Q: A lone tryptophan sits among histidines and leucines at this site on a bacterial ferritin/DPS domain-containing protein.

The target is: MESKLNAYLSDLVVFYHKLQSFHWYIAGHTLLETHGKLEEYYNMINAQIDDVAEVMLMNGYHPVATLEEFKNNSSIKEAKGEFNTDVKAVYTELCNDFHYLLDAVVSIKEAADEVSSYQISSSMDEYISAYKKVIWMIEQTMM

The starting minibinder is: SKLEEAEREAQELLDQLEEIEREFDEYAREYEEEAEEGASEEAEREFRKNERHFERVREWSYERAAEILAEAQ

In silico complex, binder last:
Amino acid sequence: MESKLNAYLSDLVVFYHKLQSFHWYIAGHTLLETHGKLEEYYNMINAQIDDVAEVMLMNGYHPVATLEEFKNNSSIKEAKGEFNTDVKAVYTELCNDFHYLLDAVVSIKEAADEVSSYQISSSMDEYISAYKKVIWMIEQTMM
Amino acid sequence: SKLEEAEREAQELLDQLEEIEREFDEYAREYEEEAEEGASEEAEREFRKNERHFERVREWSYERAAEILAEAQ
Repeated sequence: MESKLNAYLSDLVVFYHKLQSFHWYIAGHTLLETHGKLEEYYNMINAQIDDVAEVMLMNGYHPVATLEEFKNNSSIKEAKGEFNTDVKAVYTELCNDFHYLLDAVVSIKEAADEVSSYQISSSMDEYISAYKKVIWMIEQTMM
Repeated sequence: SKLEEAEREAQELLDQLEEIEREFDEYAREYEEEAEEGASEEAEREFRKNERHFERVREWSYERAAEILAEAQ
């Protein structure tokens, strides 16, 4: 349980920064819409970071807390800090990352249910819903 | 050739910038109309954030197009 939660927390921290980086460097078609959406996404992820760390502490788990630990525990691939005109490639990469996060929260929910950790399971339901909505919206935008 | 490919790449970048410029010009006109009626502080901050980002993208686009052509020569 704790290692799954720390991997997820670490993925959120890395993904939050990745979204900020994309927000800084986006330079393609639909600039204003994409710039605004990237900010919306990293604000959502930032709120989830705080929620997960506090829920971990409430349940007697120890969240990792340093940038080194976050980087070492995460499987999310960072992006180079370069202006990026390929908006579709950005959305495609984000869609893949959100699918990865969705799989992670489903796995945590299953593990939480096995040990009757209902607060954690309920928190994962909220994240599942959020990620499914974002994935659906990105897929509609790319159609 | 390398030069012909670079010319196409540079032109695609500048064509994309022109589309972005049209998008921003329409956005700016809409903001100016709202501001004549009294824009909120939040609306003004959002406009300035988008304006600064657009200006950075425009400057980078011109610089990058020139760099692409220079690298092919």

How do they meet?

A: Two binder helices lie across the target's I26 to T30 loop and its flanking helices, reaching target F83 and T85. All structures and binding outcomes here come from computed models of the complex, not from measurement.

Q: What does the first step, I20W, N50R and W60F in the binder, do?

A: It brings a large predicted loss. Originally, I20 rests on target G28 and L31, N50 hydrogen-bonds to target H35, and W60 covers target A27, F83 and T85. The variant cannot be placed reliably, so crowding by the two enlarged side chains is only a guess.

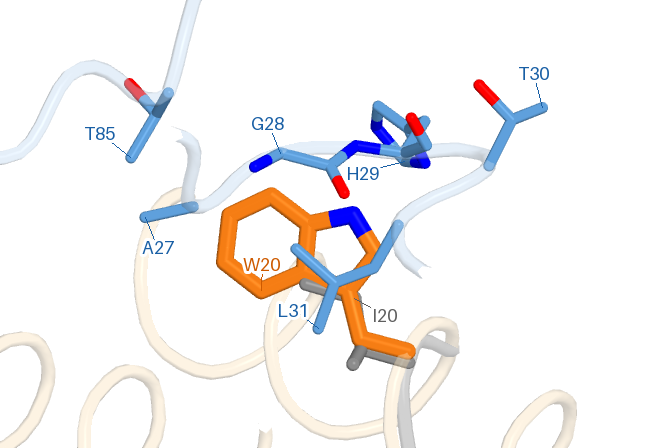
I20W is overlaid on the earlier pose, with the old side chain gray, the new one orange, and target residues including G28 and L31 blue. These views use one predicted model apiece and draw its polar contacts as dashes; the text goes by what most predictions agree on, which may be fewer bonds.

Q: What about Q16D, F24L and N50V?

A: A loss is predicted. D16 gives up glutamine's hydrogen bond to the target's H29 backbone, and L24 loses a faint touch on target L32. V50 still meets that leucine but cannot bond to target H35. The missing hydrogen bonds may be the cost.

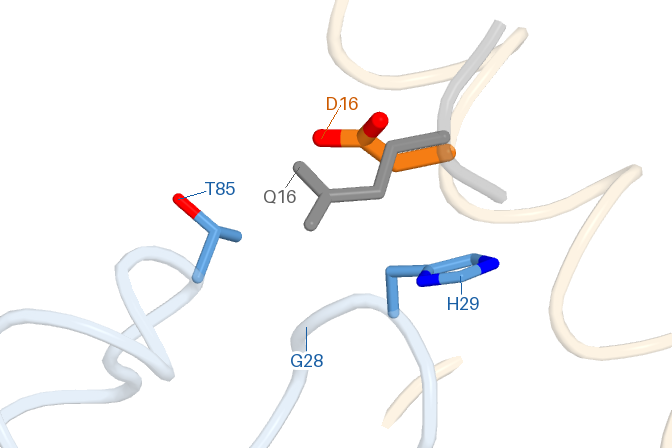
Q16D is shown with target G28, H29 and T85.

Q: And L13R, Q16I and E23A?

A: The predicted loss is large, with no dependable pose. Binder L13 only grazes the target, whereas E23 lies against target T30 and L32 and bonds to the L31 backbone. Alanine cannot make that bond, one possible cause.

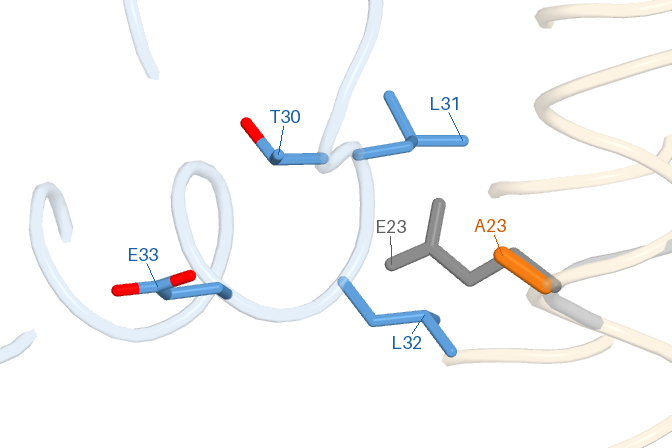
E23A is overlaid on the earlier pose beside target T30, L31 and L32.

Q: How do L13P, E23Y and R56S fare?

A: They also give a large predicted loss and an uncertain placement. Binder R56 merely brushes target F83, so likelier causes are the missing E23 carboxylate or proline disrupting the first helix.

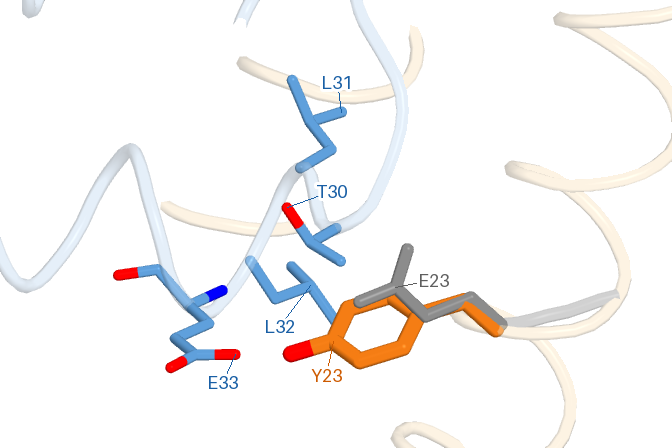
E23Y is overlaid on the earlier pose near target T30 through E33.

Q: What comes of Q16K, Y27I and V57I?

A: A large predicted loss. Beforehand, Q16 bonds to target H29, Y27 leans on target L32, and V57 fits against target A27 and L31. The new contacts are too uncertain to explain the result.

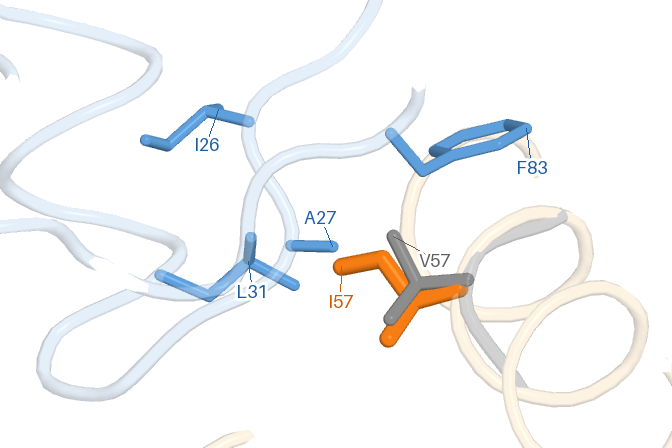
V57I is overlaid on the earlier pose among target A27, L31 and F83.

Q: And I20N, H53A and W60Y?

A: This step is a predicted loss. H53 nestles among target W24, I26, L31 and H35 and bonds to the I26 backbone, while alanine reaches only H35. Y60 lacks the contact with target T85, and binder E19 stops packing against target H29. N20 gains a bond to the target's G28 backbone and binder F54 meets target L31 and L32, apparently without compensating.

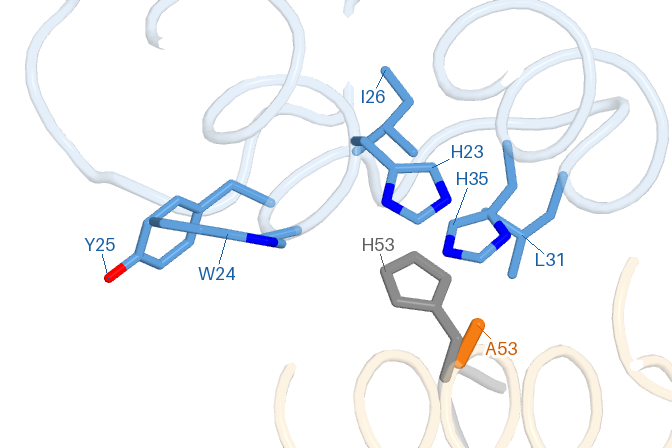
H53A is shown with target W24, I26, L31 and H35.

Q: What happens with Q16F, H53Y and R56Q?

A: The model predicts a large loss and finds no trustworthy pose. Tyrosine may be too long for the niche that binder H53 fills, though its effect is not isolated.

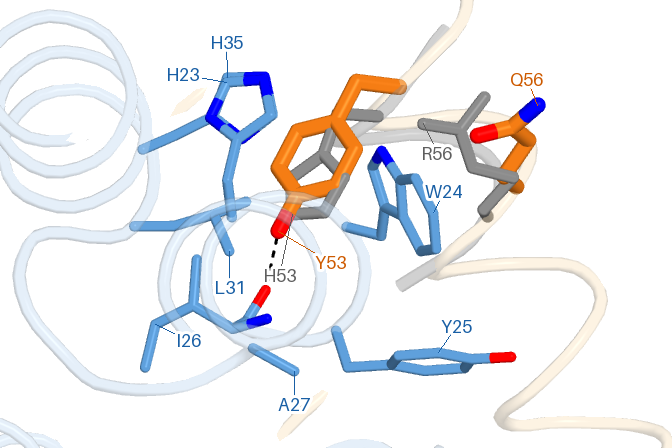
H53Y and R56Q appear with target W24, I26 and H35.

Q: And Q16L alone?

A: That is a predicted gain, and it becomes the best design so far. Leucine gives up the bond to the target's H29 backbone but lies against target G28, H29 and T85. Broader nonpolar packing seems worth more here than that hydrogen bond.

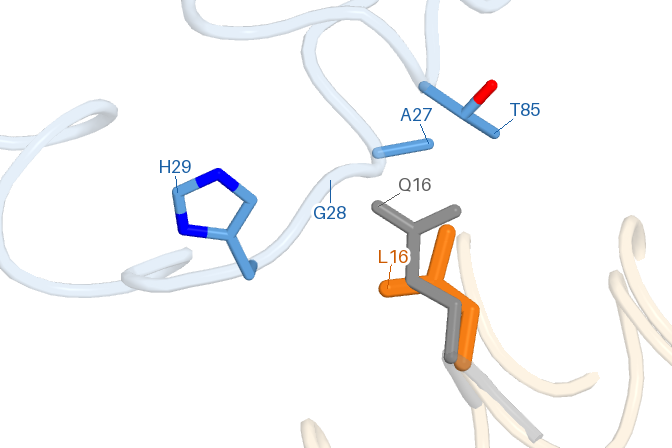
Q16L is shown with target G28, H29 and T85.

Q: With L16 in place, what do H53Y, V57M and W60Y do?

A: They cause a large predicted loss, leaving the pose unresolved. The original three cover a patch including target I26, A27, L31 and F83, and reshaping them together may spoil that fit.

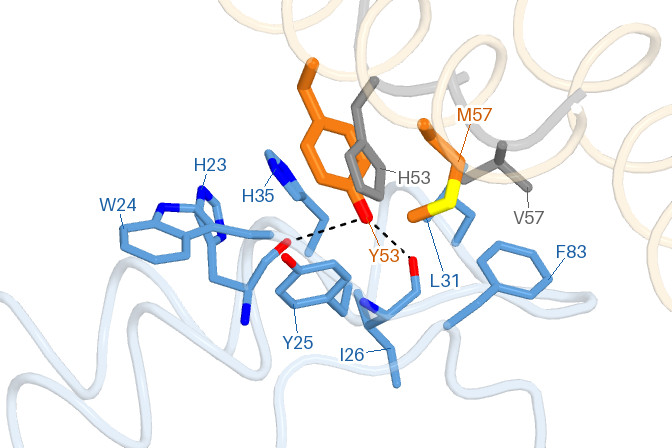
H53Y and V57M appear with target I26, L31, H35 and F83.

Q: What about Y27E by itself?

A: It yields a predicted loss. Both side chains touch target L32, so the contacts alone do not explain it. An aromatic ring plausibly covers leucine better than a charged group does.

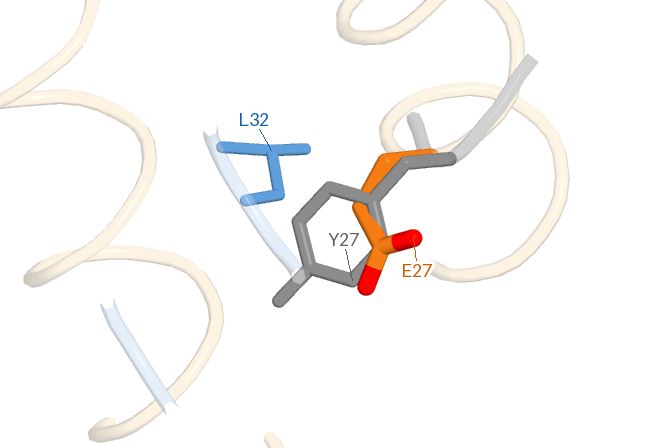
Y27E is shown beside target L32.

Q: And I20N, K49R and H53F?

A: Predicted binding is about unchanged, and the substitutions are not kept. F53 loses the bond to target I26 but packs against target I26, L31, L32 and H35. N20 still touches target L31, and R49 retains the salt bridge to target E39. Target H35 loses its contact with binder position 49 and its bond to N50. A ring can apparently stand in for histidine in this combination.

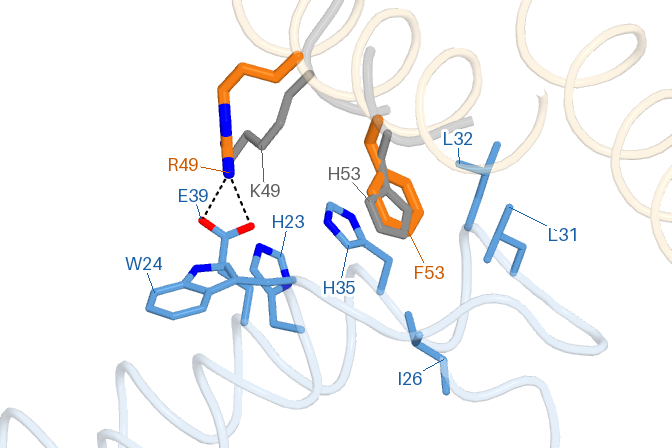
H53F and K49R appear with target I26, L31, H35 and E39.

Q: How about I20N with E37R and E55L?

A: The prediction again stays about level, so nothing carries forward. N20 bonds to the target's G28 backbone and touches L31, while binder W60 loses target A27. Binder positions 37 and 55 make no lasting contact before or after.

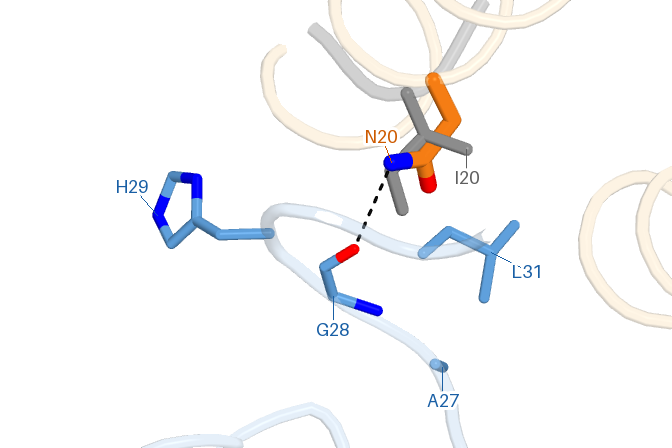
I20N is shown with target G28 and L31.

Q: And S1G, I20N and S61K?

A: A predicted gain makes this the best design so far. N20 again bonds to target G28, and G1, like S1, stays off the interface. Unlike the short serine, K61 reaches target A27, packing against it and bonding to its backbone. Since the previous two steps with I20N are neutral, lysine is the likeliest contributor, though it is not tested alone.

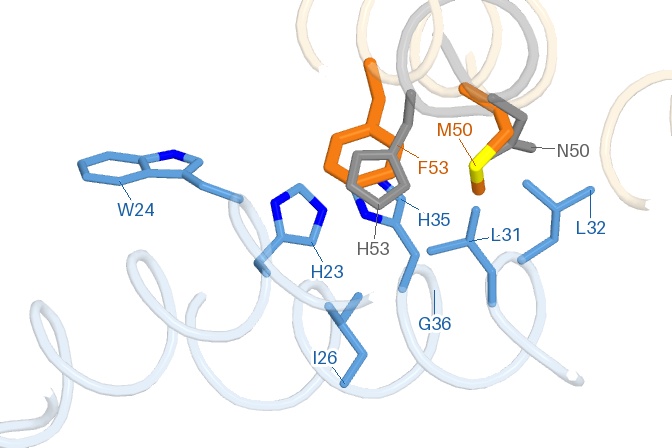
H53F and N50M appear with target L31, L32 and H35.

Q: That view aside, where does the combination N50M, H53F and W60I fall?

A: It precedes the step just described, starting from the design carrying only Q16L, and gives a large predicted loss with no reliable pose. It removes the side chains that bond to target H35 and I26 and shrinks the cover over target F83 and T85. F53 is tolerated earlier, which points toward M50, I60 or the combination.

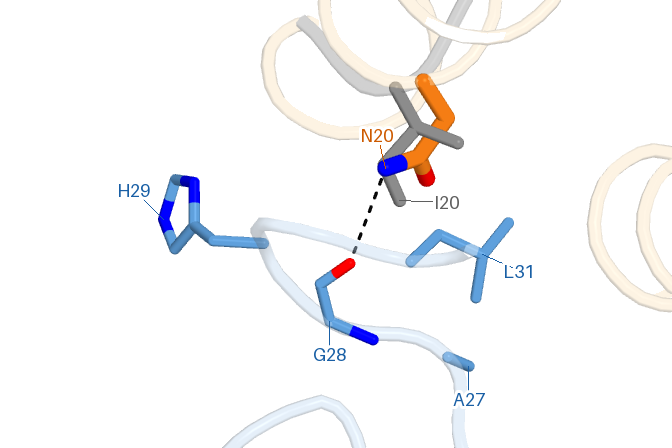
I20N is shown beside target A27, G28, H29 and L31.

Q: Carrying G1, L16, N20 and K61, what do E19D, E23K and H53N do?

A: The result is a large predicted loss without a credible pose. The original residues hydrogen-bond to target H29 and the target's L31 and I26 backbones. Shortening two and reversing the charge of the other could disturb all those bonds.

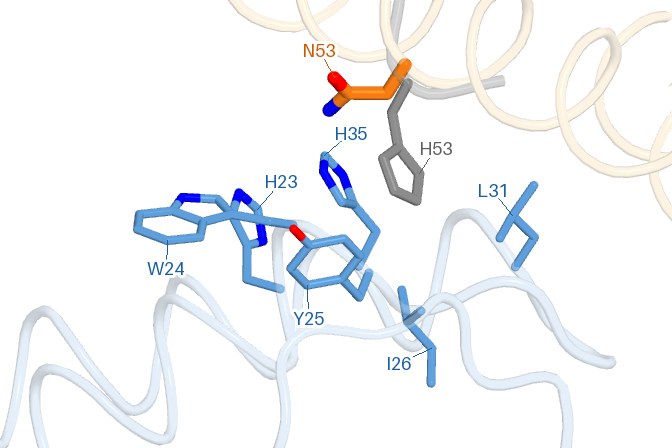
H53N is overlaid on the earlier pose near target W24, I26 and H35.

Q: And E46N, W60F and K61F?

A: Another large loss is predicted, and the placement is uncertain. N46 removes a like charge near target E39, but F61 cannot donate lysine's bond to target A27, and F60 offers less surface than tryptophan. Either might matter.

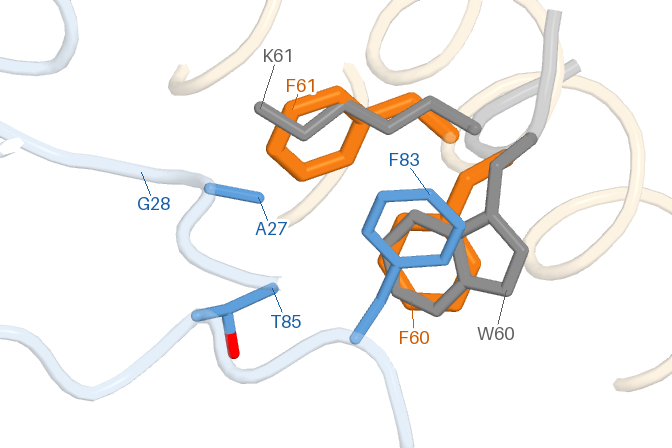
W60F and K61F appear with target A27, F83 and T85.

Q: What about N20M, N50Y and K61V?

A: They produce a large predicted loss, despite some new contacts. M20 spreads over target A27, G28 and L31, while Y50 and H53 bond to the backbones of target L32 and W24, respectively. However, the bonds to target G28, H35 and A27 vanish, V57 leaves target L31, and W60 leaves target A27. Those particular interactions seem to outweigh the added packing.

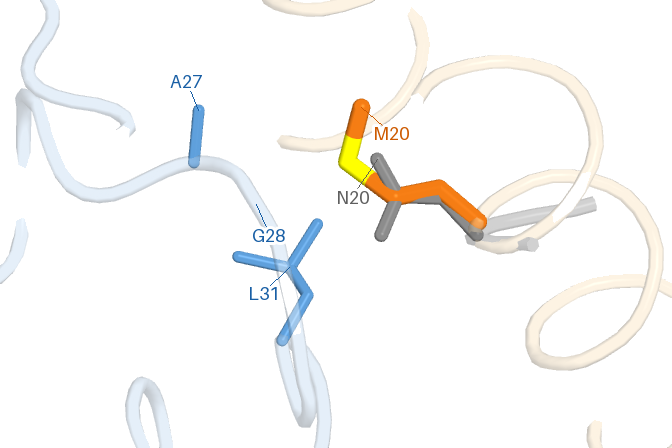
N20M is shown with target A27, G28 and L31.

Q: And F24M, Y27E and E46R?

A: Together they give a predicted gain and are kept. M24 settles against target L32, which F24 only skims, and E27 retains contact with that leucine. R46 has no steady partner but removes a negative charge near target E39, which now pairs with binder R45 and packs against K49. Binder E23 adds a bond to the target's E33 backbone. Because Y27E alone is unfavorable earlier, better packing or relieved repulsion probably explains the gain.

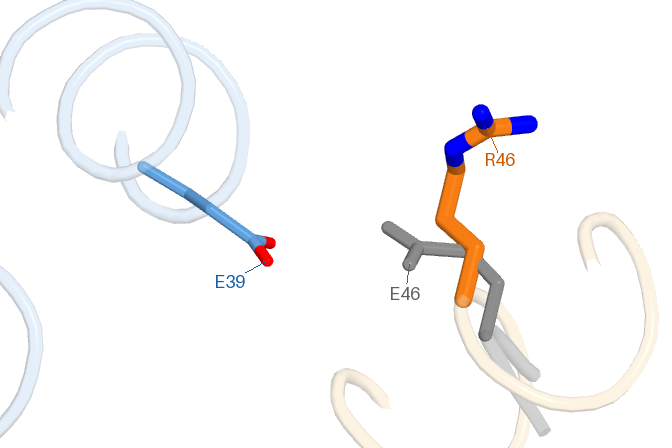
E46R is shown with target E39.

Q: Which design comes out best overall?

A: That one, with a large predicted gain over the start. It carries S1G, Q16L, I20N, F24M, Y27E, E46R and S61K.

Its sequence is: GKLEEAEREAQELLDLLEENEREMDEEAREYEEEAEEGASEEAERRFRKNERHFERVREWKYERAAEILAEAQ

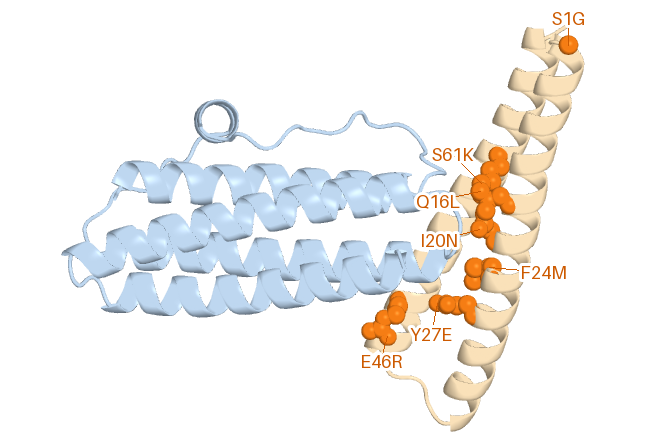
The final complex shows the target in pale blue and the binder in pale orange, with changed side chains as orange spheres.

Q: What does this target want from a binder?

A: The predictions favor hydrogen bonds to its exposed backbone, from binder N20 to target G28, E23 to target L31 through E33, H53 to target W24 and I26, and K61 to target A27. Binder E19 and N50 add bonds to target H29 and H35.

Around these, the predictions favor nonpolar packing, with L16 on the target's loop, M24 on target L32, compact V57 on target A27 and L31, and broad W60 over target F83 and T85. Near target E39, positive side chains appear preferable to acidic ones.

They disfavor replacing binder E23, N50, V57 or W60, and putting alanine, asparagine or tyrosine at position 53, although all that evidence comes from combined substitutions.